Designing a minibinder against a Solanum endonuclease/exonuclease/phosphatase domain

The binder covered a largely hydrophobic surface of β-strands and flanking helices on its target, an endonuclease/exonuclease/phosphatase domain-containing protein from Solanum. All structures and binding outcomes described here were computed, not measured.

Target sequence: MNIIIWNCRGCNGEDFRRSFRALLDWYKPLLVAFVETKMQDHQTILDDFTFNNMIQVPVNGNFGCLAALWDDSILELDEIATTRQEIHAMVKVLTTNNSWLFSCIYASTYRESHKILWDNLKTIKDNFDGSWLLVVISTKFSTLQRKKVGDPLIRIVHKSSGT

Starting binder, 67 residues: MIIEIFRWLPGKPNPPLHIIIELEGKKIKVRIEENGVIREYEYELDEDADEEEINLILPDIINLFLQ

Predicted complex (target, then binder):
């Protein structure tokens, strides 16, 4: 099972659309998570590509936001929690009934991301004893010379069953 | 940019897999801890590597270790 995480630094450019289409054609991922989208509504991404369901956290102020997109004929995602910087969902593979917790966390600094990480570890470990895939993304502190180009994404292969 | 990936399994206090990917300029640094064994890799991109090329390279690195 292929999962893609994308830091798009604003998901409205033609460079984003071209690059994302190439990744979809190559990896055919079942789940994609976006961070730093800078969008209120991610429906245009859903409509332009083959996914048919989403969990989203809209932009609020100048901070980036999150979206998770999937094909609901293959995966079931049940939203557990969202914040301005986090998506947490139970993923179930419909063909195998394997399930795991998926979490995506975005923060502007490494220290902030680790604070959020530790708070979530305490909460989840107290209440959940199952498979958990957690992705934490952070950027450098903002500078006057920060590049405007989106950061590259990583394809994560998560085994869904029988591993 | 720093990307961290953790995978926990039921009944384990520590993740059996922890990956840290550090993207700085044209350098990619990868640290993988799997069941207490640490592996580190460094890769430097070409001058003209674009976002598409980077996204094709990084998943292959991650796939080596997420079997």
């Amino acid at each position: 099972m292929n999962i893609i995480i994308w830091n798009c630094r604003g998901c409205n450019g033609e460079d984003f659309r071209r690059s994302f289409r190439a990744l979809l054609d190559w990896y055919k991922p079942l789940l994609v998570a976006f961070v730093e989208t800078k969008m209120q509504d991610h429906q245009t991404i859903l409509d332009d590509f083959t996914f048919n369901n989403m969990i989203q956290v809209p932009v609020n102020g100048n901070f980036g936001c999150l979206a998770a997109l999937w094909d609901d004929s293959i995966l079931e995602l049940d939203e557990i929690a969202t914040t301005r910087q986090e998506i947490h969902a139970m993923v179930k593979v419909l063909t195998t009934n394997n399930s795991w917790l998926f979490s995506c966390i975005y923060a502007s600094t490494y220290r902030e991301s680790h604070k959020i990480l530790w708070d979530n570890l305490k909460t989840i470990k107290d209440n959940f004893d199952g498979s958990w895939l957690l992705v934490v993304i952070s950027t450098k502190f903002s500078t006057l010379q920060r590049k405007k180009v989106g950061d590259p994404l990583i394809r994560i292969v998560h085994k869904s069953s029988g591993t | 940019m720093i990307i961290e990936i953790f995978r926990w399994l039921p009944g384990k206090p520590n993740p059996p897999l922890h990956i840290i990917i550090e993207l700085e300029g044209k350098k990619i640094k990868v640290r993988i801890e799997e069941n207490g064994v640490i592996r580190e890799y460094e890769y430097e991109l070409d001058e003209d590597a674009d976002e598409e090329e980077i996204n094709l390279i990084l998943p292959d690195i991650i796939n080596l270790f997420l079997q």

The binder's first strand paired with target W132 to S138, while its helix lay against target W6, S19, Y27 and P152 to I156. Each mutant was made from the best design so far and compared with it. Residues belong to the binder unless labelled as the target's.

1. With I21→V + L23→Y + L58→I, predicted binding deteriorated sharply. L23 and L58 had both rested on target P152, and L58 also on target I154, whereas I21 had no steady contact. No reliable pose emerged. A bulkier ring and altered branching may have spoiled the packing, and the starting design was retained.

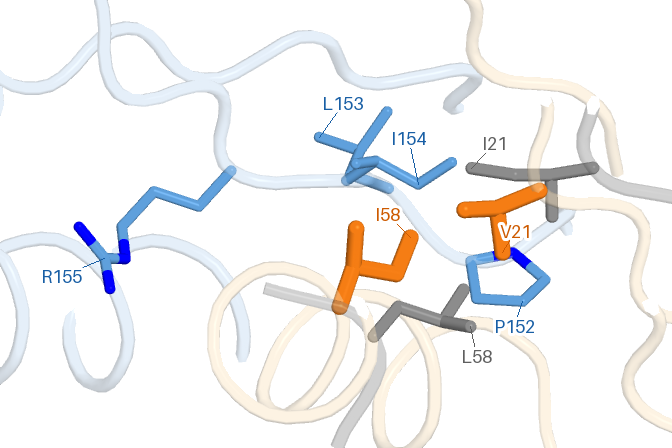
L58→I and I21→V overlaid on the earlier pose near target P152 to R155, with old side chains gray, new ones orange and target residues blue. Here and below, any dashes link polar atoms that lie close in one sampled model; a bond that most other predictions lack is treated as absent in the text.

2. The N63→K + L66→I mutant was expected to bind far less tightly and was discarded. N63 had hydrogen-bonded to target R155, and L66 had packed against target I156. Lysine beside arginine could be repulsive, but without a dependable pose this remained conjecture.

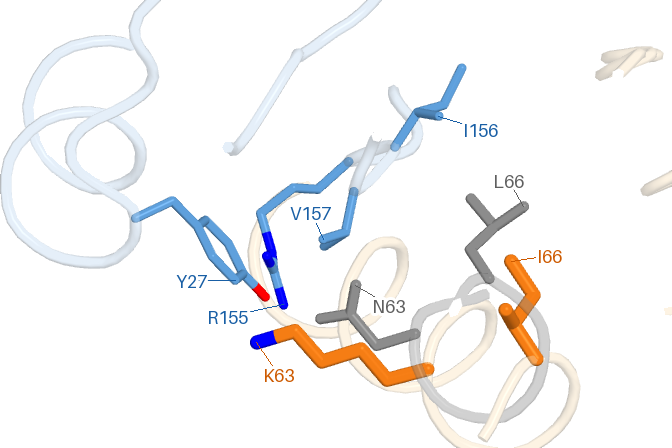
N63→K and L66→I overlaid on the earlier pose near target Y27, R155 and I156.

3. The modelled grip tightened with K12→Q + P59→I, and both changes were kept. Q12 preserved the backbone hydrogen bond to target K125. P59 had touched target Y27 and R155; in a shifted pose, I59 reached target I4, W6, L23 and Y27. Isoleucine plausibly suited this hydrophobic patch and spared the helix a proline, although its effect was not isolated.

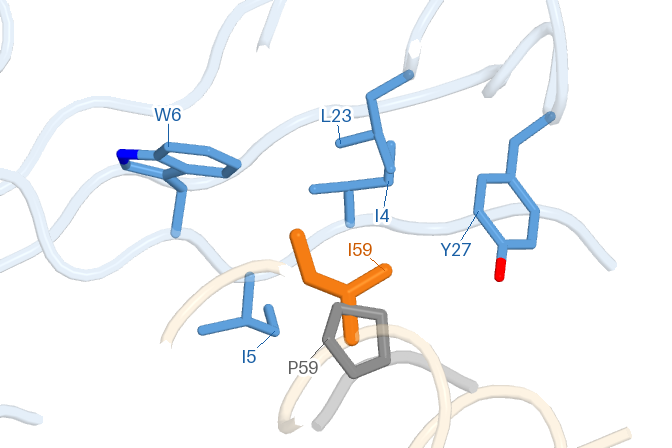
P59→I, with the old binder overlaid on the new pose, beside target I4, W6, L23 and Y27.

4. In predicted binding, E42→D + L56→M was neither a gain nor a loss, and it was not adopted. Methionine lay against target L23 as leucine had. The pose shifted and position 42 lost its backbone pairing with target I154, which therefore seemed dispensable.

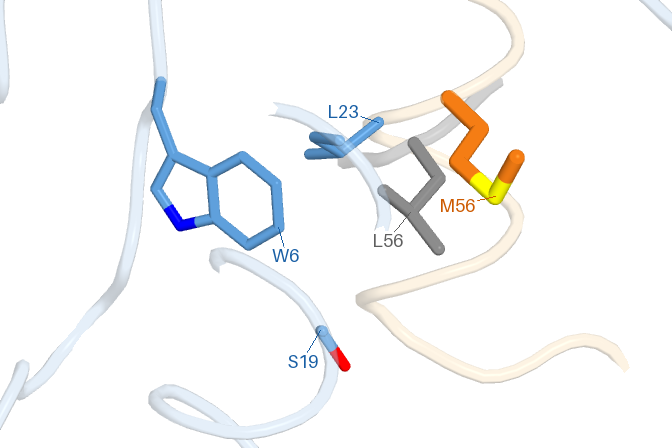
L56→M beside target W6, S19 and L23.

5. With N55→Q + D60→H, computed binding improved, and both changes were carried forward. Q55 stayed against target W6 but lost asparagine's hydrogen bond to the backbone of target N7. H60 packed on target Y27, to which aspartate had hydrogen-bonded. Contact between the two rings may have outweighed the lost bonds.

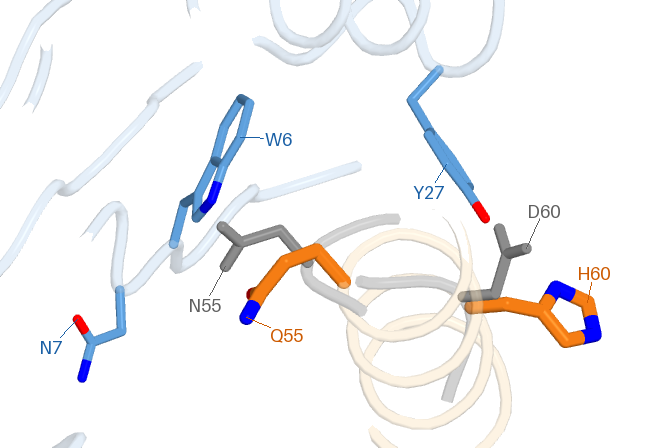
N55→Q and D60→H beside target W6, N7 and Y27.

6. The E4→M + L9→K + E22→Q mutant was predicted to bind much more weakly and was dropped. It had no reliable pose. L9 and E22 had only grazed the target, but E4 had hydrogen-bonded to target Y110 and H114. Methionine could not replace those bonds, making it the likeliest cause.

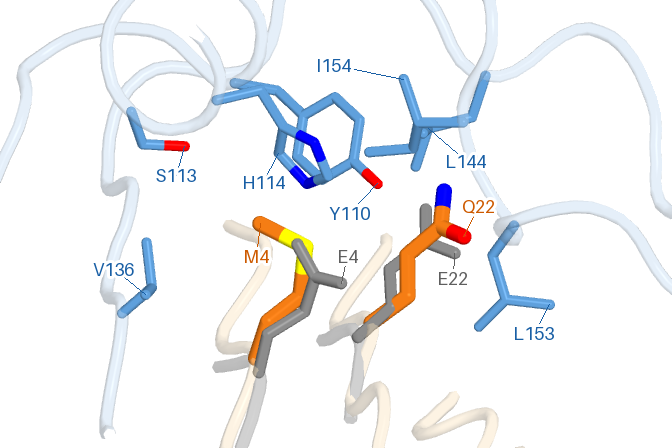
E4→M and E22→Q overlaid on the earlier pose near target Y110, H114 and V136.

7. The computed grip neither tightened nor loosened with R31→I + Q55→N, so neither was kept. In a shifted pose, I31 gained contact with target K159 and N55 recovered its bond to the backbone of target N7, while N63 lost one to the backbone of target I3. The result hinted that H60 had mattered more than Q55 in mutant 5.

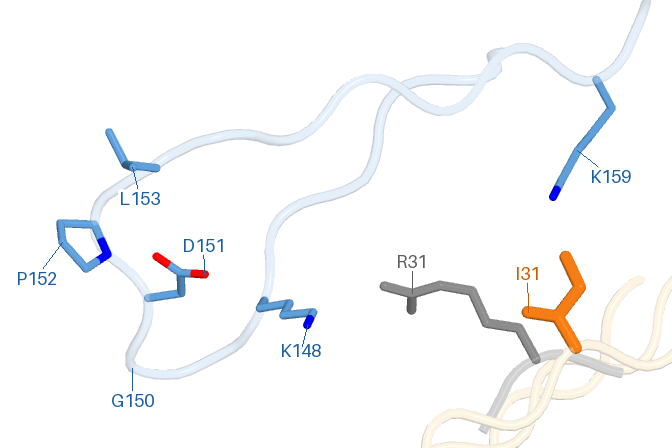
R31→I near target D151, P152 and K159.

8. For predicted binding, L56→V + I59→N was an improvement, and it became the best design so far. V56 kept leucine's contact with target L23 and added target W6. N59 still packed on target I4 and L23, but also hydrogen-bonded to the backbone of target I5. Q55 now bonded to the backbone of target N7. The compact side chains may have let the helix settle against this strand, where amides could satisfy exposed backbone groups.

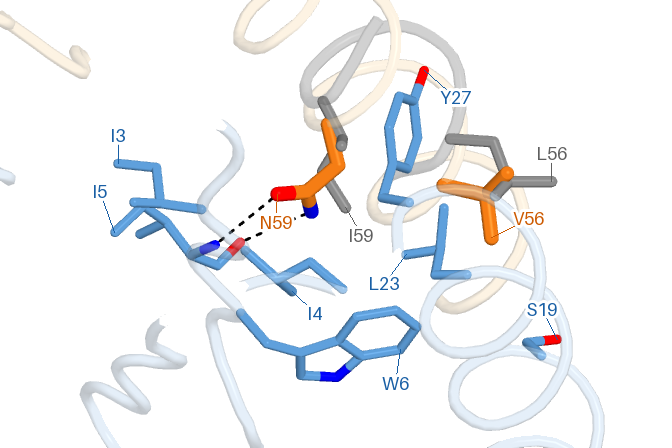
I59→N and L56→V beside target I4, I5, W6 and L23.

9. With I3→E + E51→Y, modelled binding fell steeply, and the mutant was rejected. I3 had lightly touched target V135 to I137, and E51 had no steady contact. No trustworthy pose was found. A charge beside that hydrophobic strand was probably costly, though the tyrosine could not be excluded.

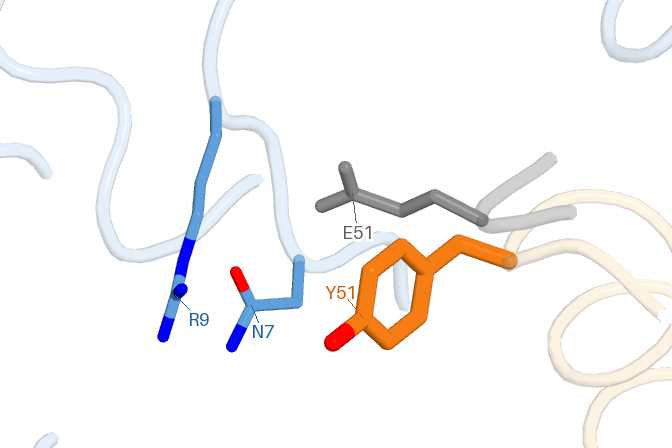
E51→Y overlaid on the earlier pose near target N7 and R9.

10. The P16→S + E52→D + N63→I mutant was expected to bind more tightly, and all three changes were kept. Position 16 stayed clear of the target. D52 gave up glutamate's contacts with target W6 and S19 but packed on target F16 and hydrogen-bonded to its backbone, while remaining near the like-charged target D15. I63 lost asparagine's bond to the backbone of target I3 but still lay against target N2 and Y27. Either the new bond at 52 or a more hydrophobic contact at 63 could have helped.

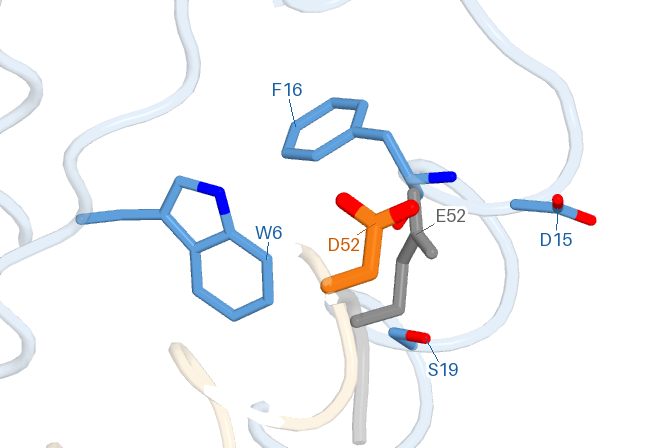
E52→D beside target W6, D15, F16 and S19.

11. The predicted grip held steady with P10→G + E24→D, which was not retained. Proline's packing on target G130 and S131 gave way to a backbone bond with the latter, and position 24 remained out of contact. E4 traded its bond to target H114 for a salt bridge with target R146. I2 left target Y110 and F6 moved from target L117 to target L153 and I154, with no apparent net cost.

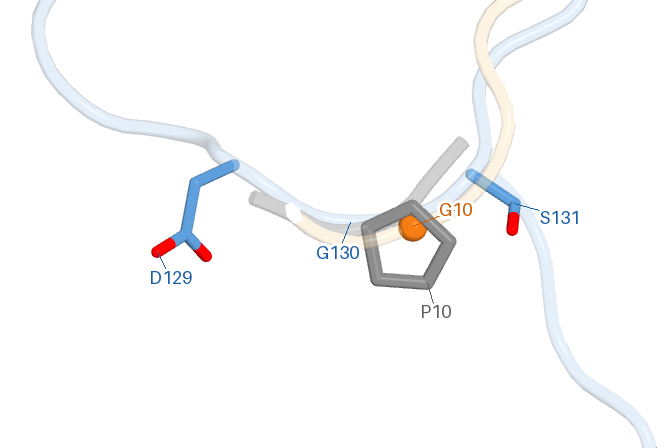
P10→G beside target D129, G130 and S131.

12. P13→Y + E24→L brought neither gain nor loss in computed binding and was set aside. Tyrosine, like proline, only brushed target K125. L24 reached target T143 in a shifted pose, but this peripheral contact seemed to add little.

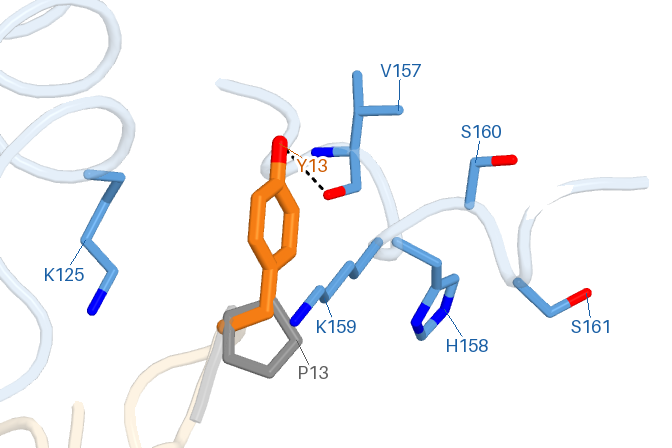
P13→Y near target K125 and V157 to S161.

13. With F6→Y + N14→L, predicted binding was essentially unchanged, and the best design so far stood. Y6 reproduced phenylalanine's packing on target L117 and L134 and its backbone pairing, suggesting room for a hydroxyl. Position 14 made no steady contact as either residue.

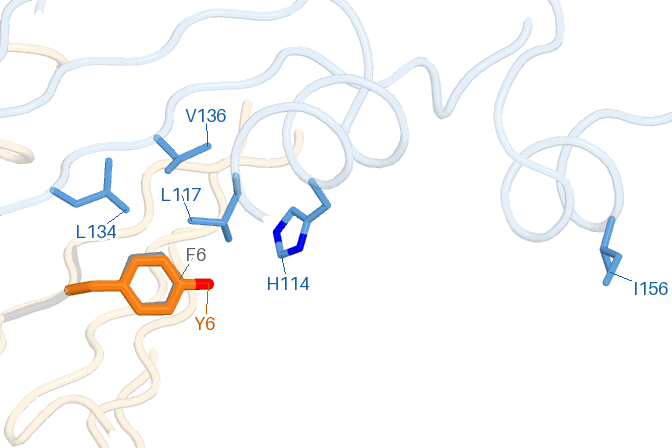
F6→Y beside target H114, L117, L134 and V136.

14. The M1→W + R7→Q mutant was expected to bind less tightly and was discarded. W1 kept methionine's contact with target N7 but exchanged target T139 for target I137. Position 7 still only skimmed target W132 and L133. I2, E4 and F6 lost the same contacts as in mutant 11, where there had been no penalty, so the contacts did not explain this decline.

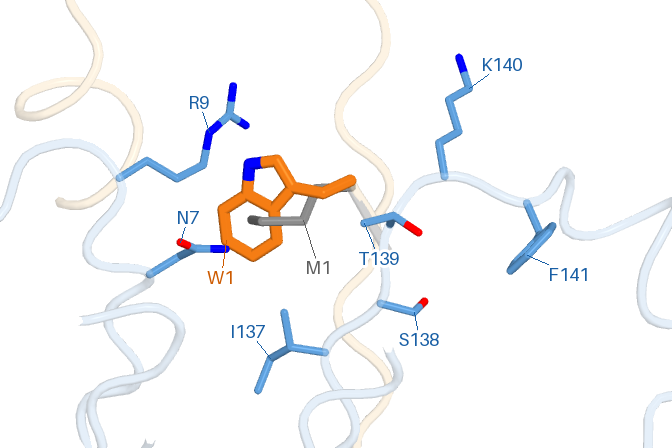
M1→W beside target N7, I137 and T139.

15. The modelled grip loosened greatly with E4→S + V56→W + I63→W, and none was kept. The binder took a different pose, with S4 paired to target I5 rather than target V136 and the bond to target H114 gone. W56 lost valine's contacts with target W6, S19 and L23, and W63 moved to target W26. Two large rings may not have fitted beneath the helix, although the loss of glutamate could also have contributed.

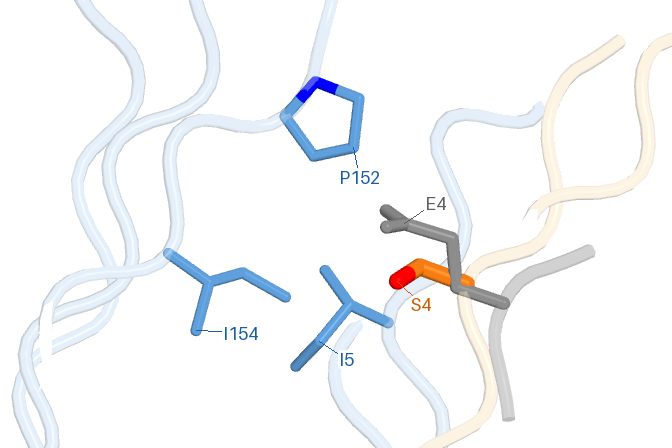
E4→S, with the old binder overlaid on the new pose, near target I5, P152 and I154.

16. In predicted binding, I20→A + E22→L was level with the best design so far and was not adopted. Position 20 stayed off the target, while L22 gained contact with target F141. Again, added hydrophobic contact from the second strand brought no evident benefit.

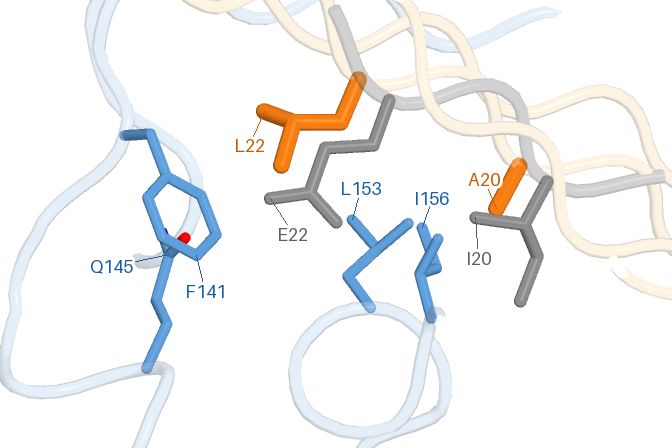
E22→L and I20→A near target F141, Q145 and L153.

17. With P10→Q + Q12→D, computed binding stayed about the same, and the changes were left behind. Q10 still touched target G130 and now bonded through its backbone to target S131, while D12 kept the backbone bond to target K125. This reliance on main-chain atoms probably explained the loop's tolerance.

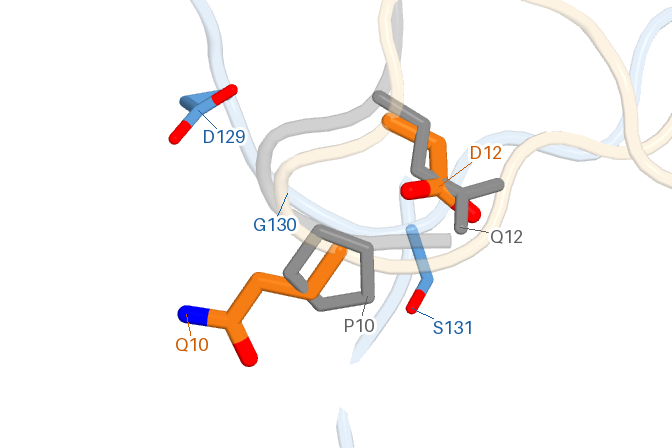
P10→Q and Q12→D near target D129, G130 and S131.

18. The E4→Q + N59→D mutant was predicted to bind far less tightly and was rejected. In a different pose, Q4 paired with target I5 instead of target V136 and lost the bond to target H114. D59 abandoned target I4, I5 and L23 and merely grazed target A22. Aspartate would bring charge into a hydrophobic patch and lacks asparagine's hydrogen-bond donor, but either change could have been responsible.

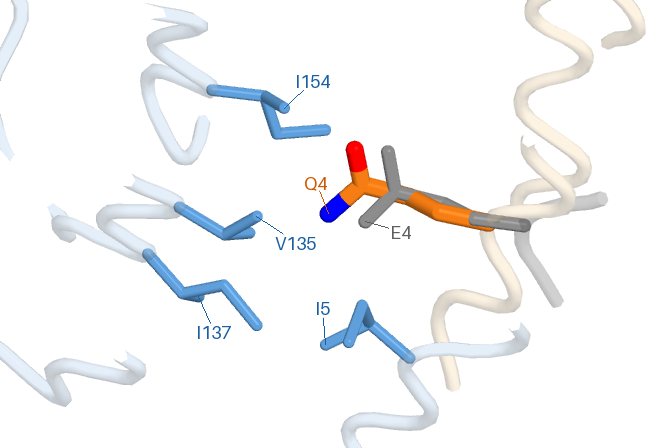
E4→Q, with the old binder overlaid on the new pose, near target I5, V135, I137 and I154.

The best design overall was mutant 10, which had a confidently modelled interface and was predicted to bind far better than the start. It carried K12→Q + P16→S + E52→D + N55→Q + L56→V + P59→N + D60→H + N63→I.

Final binder: MIIEIFRWLPGQPNPSLHIIIELEGKKIKVRIEENGVIREYEYELDEDADEDEIQVILNHIIILFLQ

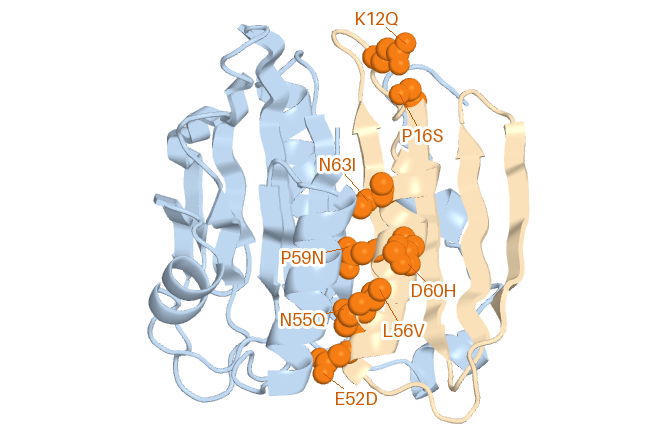
The final complex, with the target pale blue, the binder pale orange and side chains that differ from the start as orange spheres.

The predictions favored a binder strand paired through positions 2, 4, 6 and 8 with target S138, V136, L134 and W132. It carried hydrophobic side chains at 3 and 5, phenylalanine or tyrosine at 6 against target L117 and L134, and tryptophan at 8 against target L121 and W132. Glutamate at 4, near target H114, was best retained: every mutant that replaced it fared much worse, although each had other changes.

Along the helix, the predictions favored aspartate at 52 by the backbone of target F16, valine at 56 against target W6 and L23, and neutral amides at 55 and 59 bonding to the backbone of target N7 and I5. Histidine at 60 and isoleucine at 63 covered target Y27. Loop positions 10 and 12 to 14 tolerated varied side chains. The changes to avoid, inferred only from combinations, were charge at 3, 59 or 63 and tryptophan at 1, 56 or 63.